Side-chain replacements in a minibinder against a bacterial DinB family protein

A tryptophan on a loop marked one side of the binding site on the target, a bacterial DinB family protein. Nearby lay a cluster of three histidines and several tyrosines. The binder had 63 residues and met this surface with its first two helices. However reasonable they look, all the structures and changes in binding described here were computed, and none was measured.

Target sequence: MSRAKAGKKRSASSRAKNAARAKDAARVKEAARAQDPVRTEVRALVHGPSYMTFEDVVADFPMQHINTRPPHVPYTPWHLLEHMRIAQRDILDYIQDPNYRLPTWPDDYWPKPDAQADEAMWQKTVADFLRDRAALEKIAATPKVALGSALPYAPQHTLIRELLIASEHNTYHIGEFAILRQVMGTWPARRRS

Starting binder sequence: MDDIDRMIFDFRLFYDRAAAAGPEPAREAFEGFLDLLRDQLDEGRITRREYARIAREFREEYA

Predicted starting complex, target first:
Amino acid sequence: MSRAKAGKKRSASSRAKNAARAKDAARVKEAARAQDPVRTEVRALVHGPSYMTFEDVVADFPMQHINTRPPHVPYTPWHLLEHMRIAQRDILDYIQDPNYRLPTWPDDYWPKPDAQADEAMWQKTVADFLRDRAALEKIAATPKVALGSALPYAPQHTLIRELLIASEHNTYHIGEFAILRQVMGTWPARRRS
Amino acid sequence: MDDIDRMIFDFRLFYDRAAAAGPEPAREAFEGFLDLLRDQLDEGRITRREYARIAREFREEYA
């Protein structure tokens, strides 16, 4: 009994030391992936340029104009932001949802043309966009996930491709929204400095 | 008009998604693009000549 207990104690101690070393090695490998320059740049591109992020372009937008259709475009400011939210959510779902259903383009990527928002819907569009952008950034920053990996449900597309599409799509429409605000006169005076 | 450029930008980004799902989803996405292009014509934002040119070019590429 004493010899068997002593052997069991020594075997358990050796297994505990080996498990601790394996856990430490996994932490070092995970930290190295988190510091990968490619991963760092991709996460930054998903977040957006430091001089104009989504937060910057929607800041202080006047609520009386969220449903105003500018001349020569078929959408309102809220339509454009809601399109950005829907498209980013679609990208996020394509990356991670085992039950992903392909939306019908273009109709499933836009609110109905006559749809109007109230302030709560505007704030929800903004909040949901930011939440889903943070989710994409977290995916980009996660060391366990290889950026070059094929997507689980679409092997011809890679994770990095989808993250870069999100960056490209968001950047285009942020620029579009910024010009929309210039044309509509909805920038605060301090933005002109 | 810049709205056409936005439509083309969005279509190209998401068409590959539809094409990956198969030829019928790809066709449906392309028909969706033509419907939007028709709306531009009907609302007077492009001419019939511009509509015909863009529709022909995109049929050659995506149909």
């Amino acid at each position: 009994m004493s010899r068997a207990k002593a052997g069991k104690k020594r075997s358990a101690s050796s297994r505990a030391k080996n498990a601790a070393r394996a856990k430490d090695a996994a932490r070092v490998k995970e930290a190295a992936r988190a510091q990968d320059p490619v991963r760092t740049e991709v996460r930054a591109l998903v977040h957006g340029p430091s001089y104009m992020t989504f937060e910057d372009v929607v800041a202080d937008f006047p609520m009386q104009h969220i449903n105003t259709r500018p001349p020569h475009v078929p959408y309102t400011p809220w339509h454009l932001l809601e399109h950005m939210r829907i498209a980013q959510r679609d990208i996020l779902d394509y990356i991670q949802d085992p039950n992903y259903r392909l939306p019908t383009w273009p109709d499933d990527y836009w609110p109905k043309p006559d749809a109007q928002a109230d302030e709560a819907m505007w704030q929800k569009t903004v909040a949901d966009f930011l939440r889903d952008r943070a989710a994409l950034e977290k995916i980009a920053a996660t060391p366990k996930v290889a950026l070059g990996s094929a997507l689980p449900y679409a092997p011809q597309h890679t994770l990095i491709r989808e993250l870069l599409i999100a960056s490209e799509h968001n950047t285009y429409h942020i620029g579009e929204f910024a010009i929309l605000r210039q044309v509509m006169g909805t920038w605060p005076a301090r933005r002109r400095s | 008009m810049d709205d056409i450029d936005r439509m083309i930008f969005d279509f190209r980004l998401f068409y590959d998604r539809a094409a990956a799902a198969g030829p019928e989803p790809a066709r449906e996405a392309f028909e969706g693009f033509l419907d939007l292009l028709r709306d531009q014509l009907d609302e007077g934002r492009i001419t019939r000549r511009e509509y015909a040119r863009i529709a022909r070019e995109f049929r050659e590429e995506y149909a």

A script chose the replacements and made each variant from the working design, the best one up to that point. Every replacement was in the binder, and all residues numbered above 63 belong to the target.

The first variant combined F11L, L13F and L36F. Binder F11 had rested on target W105, L13 on H169, and L36 on W105 and P106. Computed binding went down sharply. The variant could not be placed reliably on the target, so any of the three changes in size and shape could have been responsible.

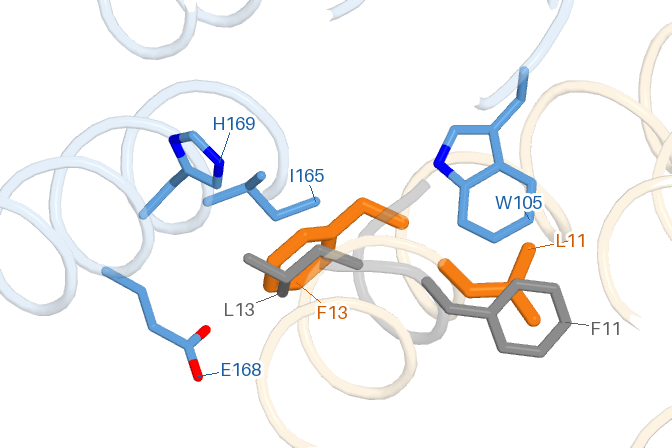
L13F and F11L beside target W105, I165, E168 and H169, with old side chains in gray, new ones in orange and target residues in blue. Dashes in these pictures mark polar contacts in a single prediction; a bond that most other predictions lack is treated as absent in the text.

R6K was paired with F14I. Binder R6 had formed a salt bridge with target E176 while lying against Y75, W110, Y172 and H173, and F14 had touched A87, I91, W105, Y109 and H169. The pair was predicted to bind far worse, and no dependable complex emerged. Lysine keeps the charge and isoleucine the hydrophobicity, so the flat shapes of arginine and phenylalanine may have mattered among these aromatic residues.

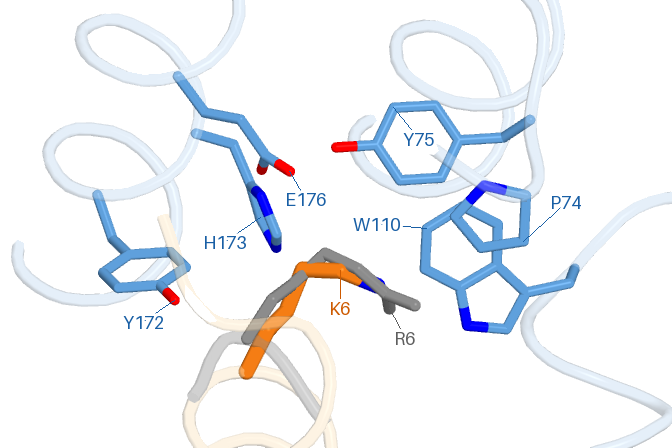
R6K among target P74, Y75, W110, Y172, H173 and E176.

D16G removed a first-helix aspartate that had made a salt bridge with target R161. It came out ahead in the prediction and gave the new working design. G16 only grazed H157 and R161. Elsewhere, binder A18 reached target L102, F14 left W105, and R17 came near the like charge of R161. A small shift of the helix may have helped, but the contacts did not clearly explain the gain.

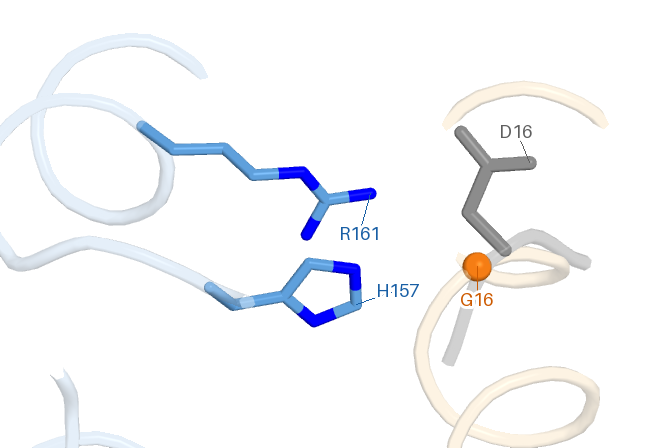
D16G near target H157 and R161.

The next variant carried R6H, E28D and A29L. Binder R6 still bridged to target E176 amid its aromatic neighbours, while E28 and A29, on the second helix, just brushed W105. Together the replacements were expected to reduce affinity greatly. H6 kept Y75 and W110 but lost Y172 and H173, and its link to E176 became a hydrogen bond. L29 settled on W105, D28 made no lasting contact, and A18 left L102. The shorter, mostly neutral histidine was a likely cause, although it was not tested alone.

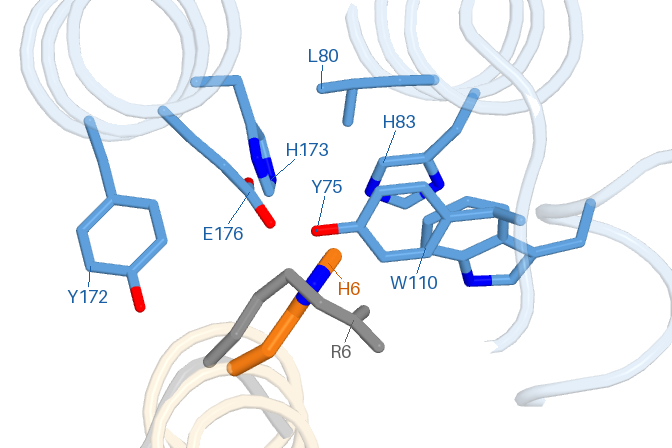
R6H with target Y75, W110, Y172, H173 and E176.

A29P, G32A and R45A changed residues at the fringe of the interface. Binder A29 had lightly touched target W105, G32 had skimmed W105 and P106, and the loop residue R45 had grazed H72. This variant came out far behind in the prediction, with no trustworthy placement. Proline lacks the backbone hydrogen that a helix needs and may have distorted the second helix.

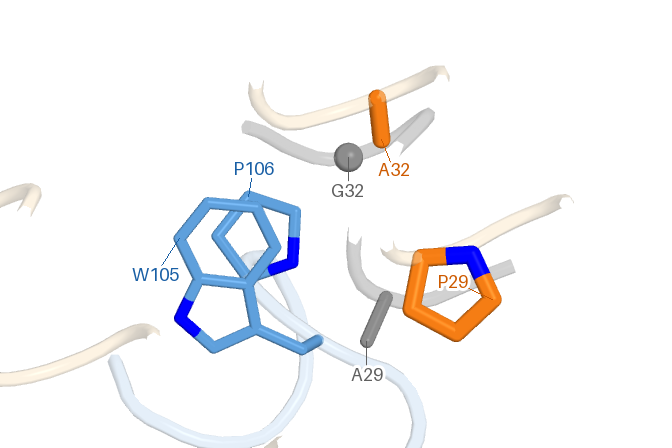
G32A and A29P next to target W105 and P106.

D3E, D10E and G32A each lengthened a residue by one carbon. Binder D3 had leaned on target P74, D10 had hydrogen-bonded to H83, H169 and H173, and G32 had scarcely reached W105 and P106. Computed binding went up, and all three were carried forward. Both glutamates kept the partners of the aspartates, and A32 now sat against W105, although R17 and A18 lost contact with L102 and the A20 backbone lost a hydrogen bond to Q156. A longer reach to the histidines could have helped, as could alanine's packing and preference for helices.

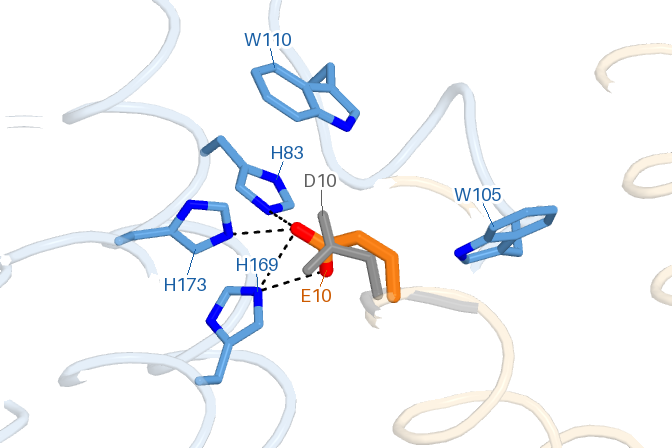
D10E with target H83, H169 and H173, alongside W105 and W110.

E10T and F14N put small polar groups in the first helix. Binder E10 had held the three target histidines, and F14 had lain against A87, I91, Y109 and H169. The variant was predicted to bind much worse. T10 turned to Y109 and hydrogen-bonded to W105, while N14 lay by L102 and W105 and bonded to Y109 and the P103 backbone. Binder E3 lost P74, and R6 lost Y172 and H173. The helix seemed to have slipped toward the tryptophan loop, where new hydrogen bonds did not make up for leaving the histidines.

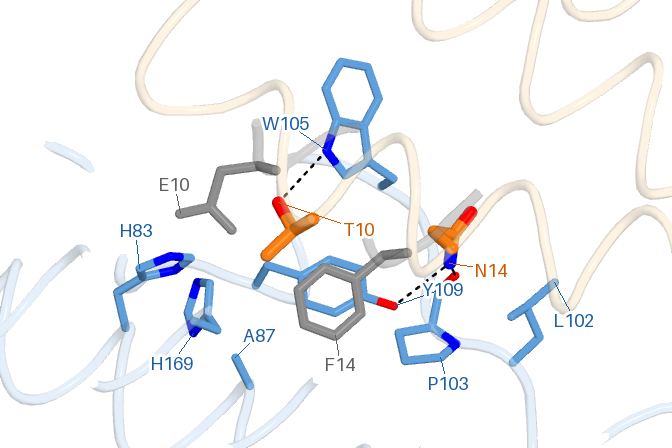
F14N and E10T among target H83, L102, P103, W105, Y109 and H169.

F14M alone replaced the ring that touched target A87, I91, Y109 and H169. Computed binding went down. M14 touched only W105 and Y109, although binder R17 picked up I91 and A20 gained Q156. A flexible chain probably filled the space between the target's helices less well than a rigid ring.

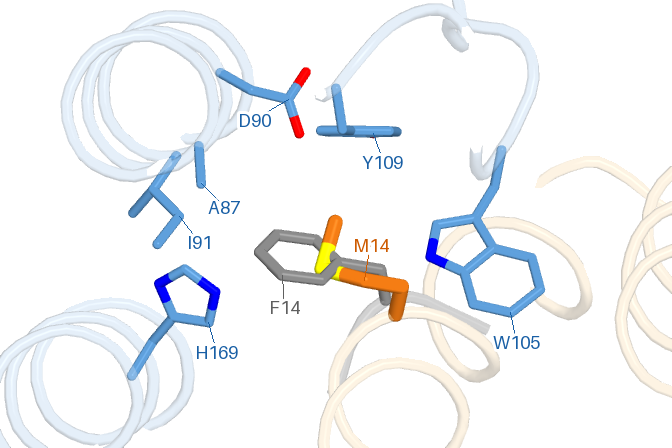
F14M beside target A87, I91, W105, Y109 and H169.

M1L altered the binder's first residue, which had rested on target Y172 and E176. Predicted binding was about unchanged, and methionine stayed. L1 kept only E176, binder F14 traded I91 and H169 for L102 and W105, and R17 gained a hydrogen bond to Y100. The terminal contact with Y172 appeared dispensable, and the F14 ring seemed to have some freedom in where it sat.

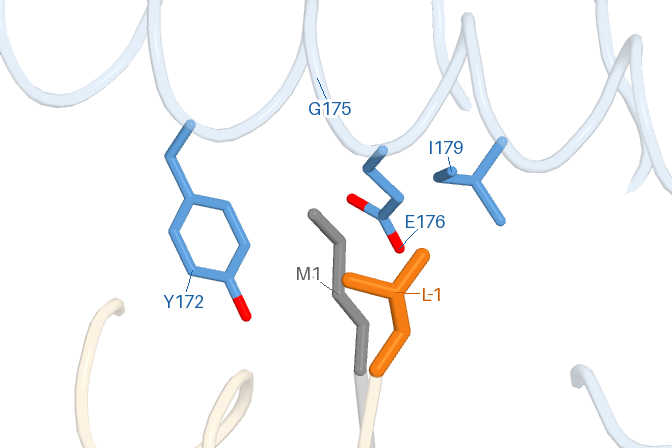
M1L near target Y172, G175, E176 and I179.

M1D, E10P and A18G came together. Binder M1 had contacted target Y172 and E176, E10 had bonded to the histidines, and A18 had been just within reach of L102. A large reduction in affinity was expected, and the binder found no convincing position. Proline removed the carboxylate and, along with glycine, may have destabilized the first helix.

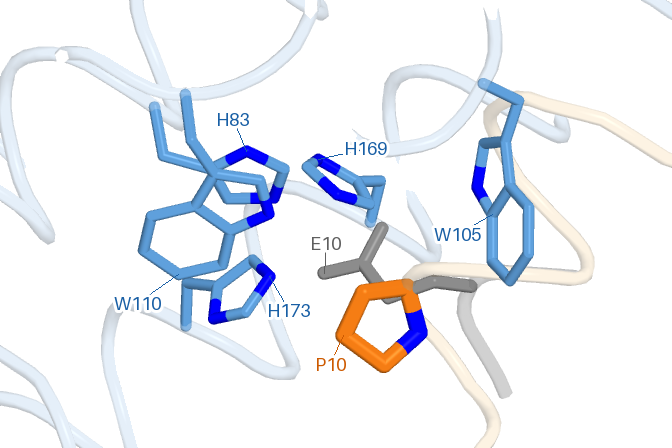
E10P, with the variant laid onto the earlier design's pose, beside target H83, H169 and H173.

M7Q made a first-helix residue polar where it had only glancing contact with target W105. The variant came out level in the prediction and was not kept. Q7 was just as marginal, which probably explained the tolerance, and binder R17 gained a hydrogen bond to target Y100.

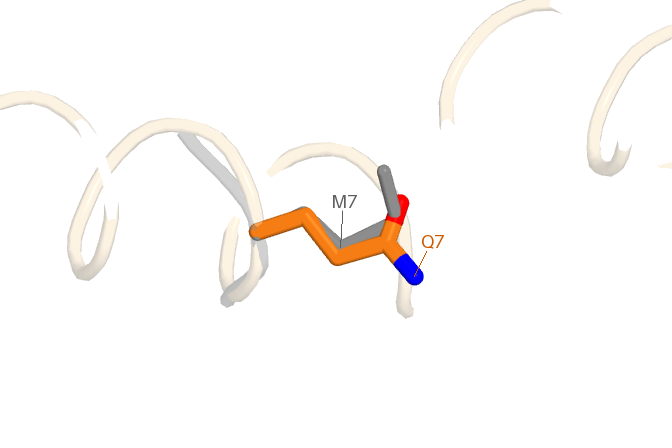
M7Q, with no target residue close enough to be drawn.

Another variant joined M1K, E10M and F14I. Binder M1 had lain on target Y172 and E176, E10 on the histidine cluster, and F14 on A87, I91, Y109 and H169. Computed binding fell steeply, leaving no reliable structure to inspect. Methionine is similar to glutamate in length but accepts hydrogen bonds poorly. That loss, the missing ring at position 14, or both could have accounted for the drop.

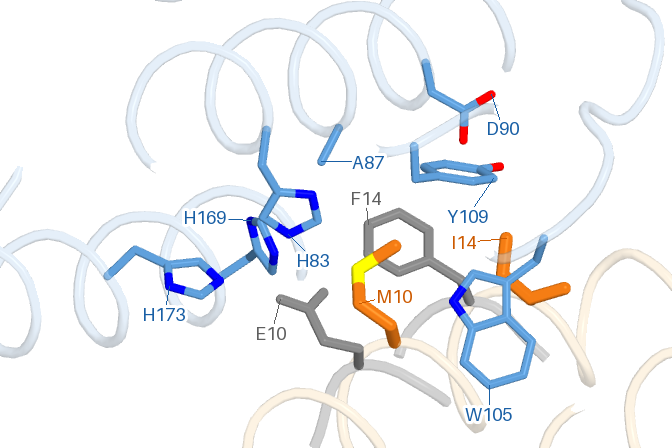
E10M and F14I among target H83, A87, Y109, H169 and H173.

E28R and A29M changed neighbours on the second helix. Binder E28 had no persistent partner on the target, and A29 hardly reached W105. The pair was expected to enhance affinity and entered the working design. M29 lay against W105, while R28 stayed clear of the target. Binder R17 and A18 regained L102, and R17 hydrogen-bonded to Y100. Fuller covering of the tryptophan was a plausible reason, though the charge reversal may also have contributed. Leucine had reached W105 from the same position in an unsuccessful variant, but that one also carried R6H and E28D.

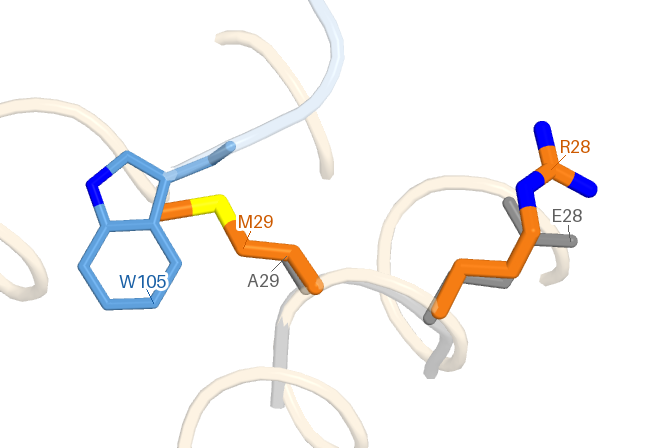
A29M and E28R with target W105.

F14Y added a hydroxyl to the ring touching target I91, Y109 and H169, and L36E put an acid where leucine had covered W105 and P106. The variant came out behind in the prediction. Y14 exchanged I91 for W105, while E36 kept P106, lost W105 and approached the negative charge of target D107. Binder R17 also lost Y100, and A18 lost L102. Charge repulsion and a polar group in a largely hydrophobic recess were both possible causes.

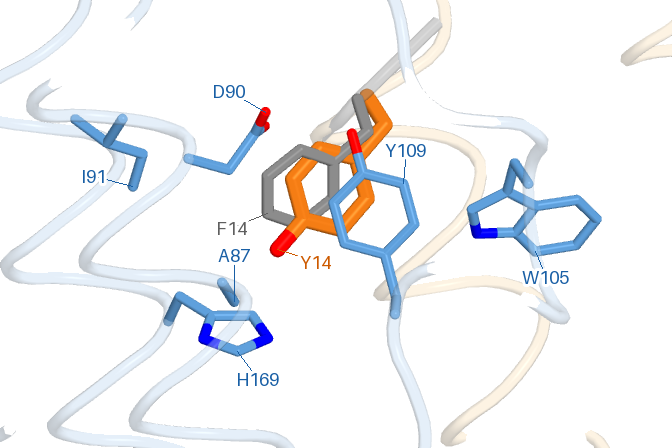
F14Y beside target A87, D90, I91, W105, Y109 and H169.

M7Q was tried again in the newer working design, where M7 still only brushed target W105. Computed binding held steady, and methionine was retained. Q7 made the same faint contact. This time binder R17 lost its hydrogen bond to Y100, which suggested that this bond could come and go with little effect.

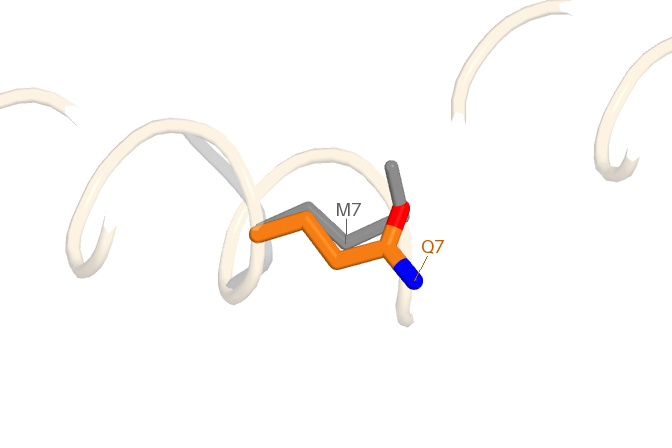
M7Q on the binder, with no target residue near enough to show.

F30L and Q40N shortened two second-helix residues that had no regular contact with the target. The variant was predicted to bind about as well as the working design and was set aside. Neither new side chain engaged the target, and the binder apparently accommodated both.

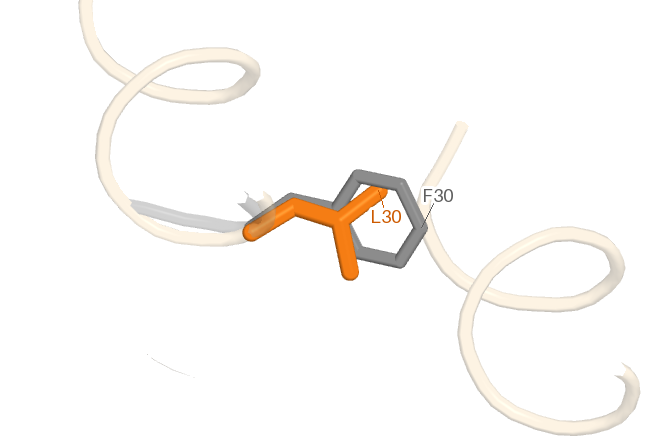
F30L, with no target residue within drawing distance.

D2S, E43R and A52D changed charges in the binder's opening loop, second helix and third helix, at positions without a stable target partner. Predicted affinity stayed much the same, and the working design was retained. The new residues also remained off the interface, where this mix of charges seemed to matter little.

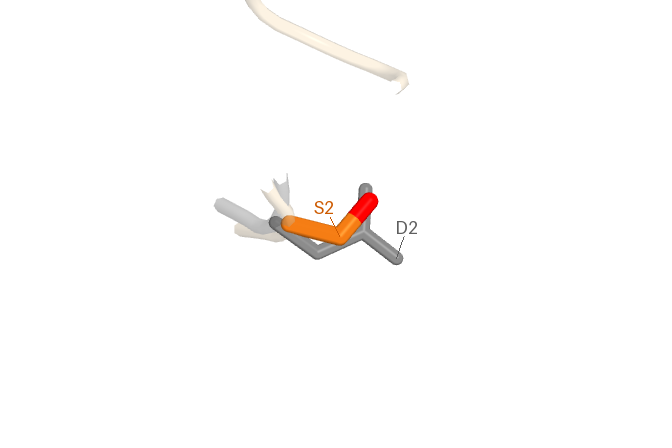
D2S, with no target residue close enough to appear.

The best design overall was the one reached with E28R and A29M, which also carried D16G, D3E, D10E and G32A. It was predicted to bind far better than the starting design, and its interface was modelled with confidence.

Final binder sequence: MDEIDRMIFEFRLFYGRAAAAGPEPARRMFEAFLDLLRDQLDEGRITRREYARIAREFREEYA

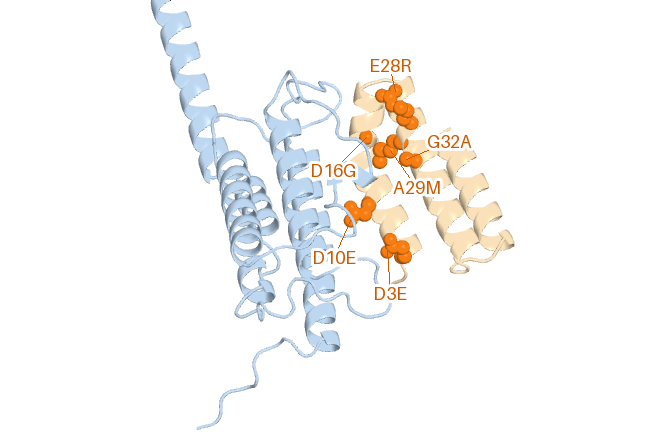
The whole final complex, with the target in pale blue, the binder in pale orange and side chains that differ from the start as orange spheres.

The predictions favored a first helix with a carboxylate at position 10 facing target H83, H169 and H173, phenylalanine at 14 against I91, Y109 and H169, and arginine at 6 beside W110 and Y172. Of these, only position 14 was changed on its own. Binder R17, which formed salt bridges with D90 and E162, and F9, which lay on E168, H169 and Y172, were never replaced. Around target W105, the favored design gathered hydrophobic side chains at 11, 29, 32, 33 and 36, and it kept leucine at 13 against I165 and H169. Glycine was preferred to aspartate at 16 despite the lost salt bridge.

The predictions tolerated M1L, M7Q and several changes away from the interface. They went against every variant that put proline in a contacting helix, removed the acid at 10, or replaced R6 or F14, and against the one that brought an acid close to target D107.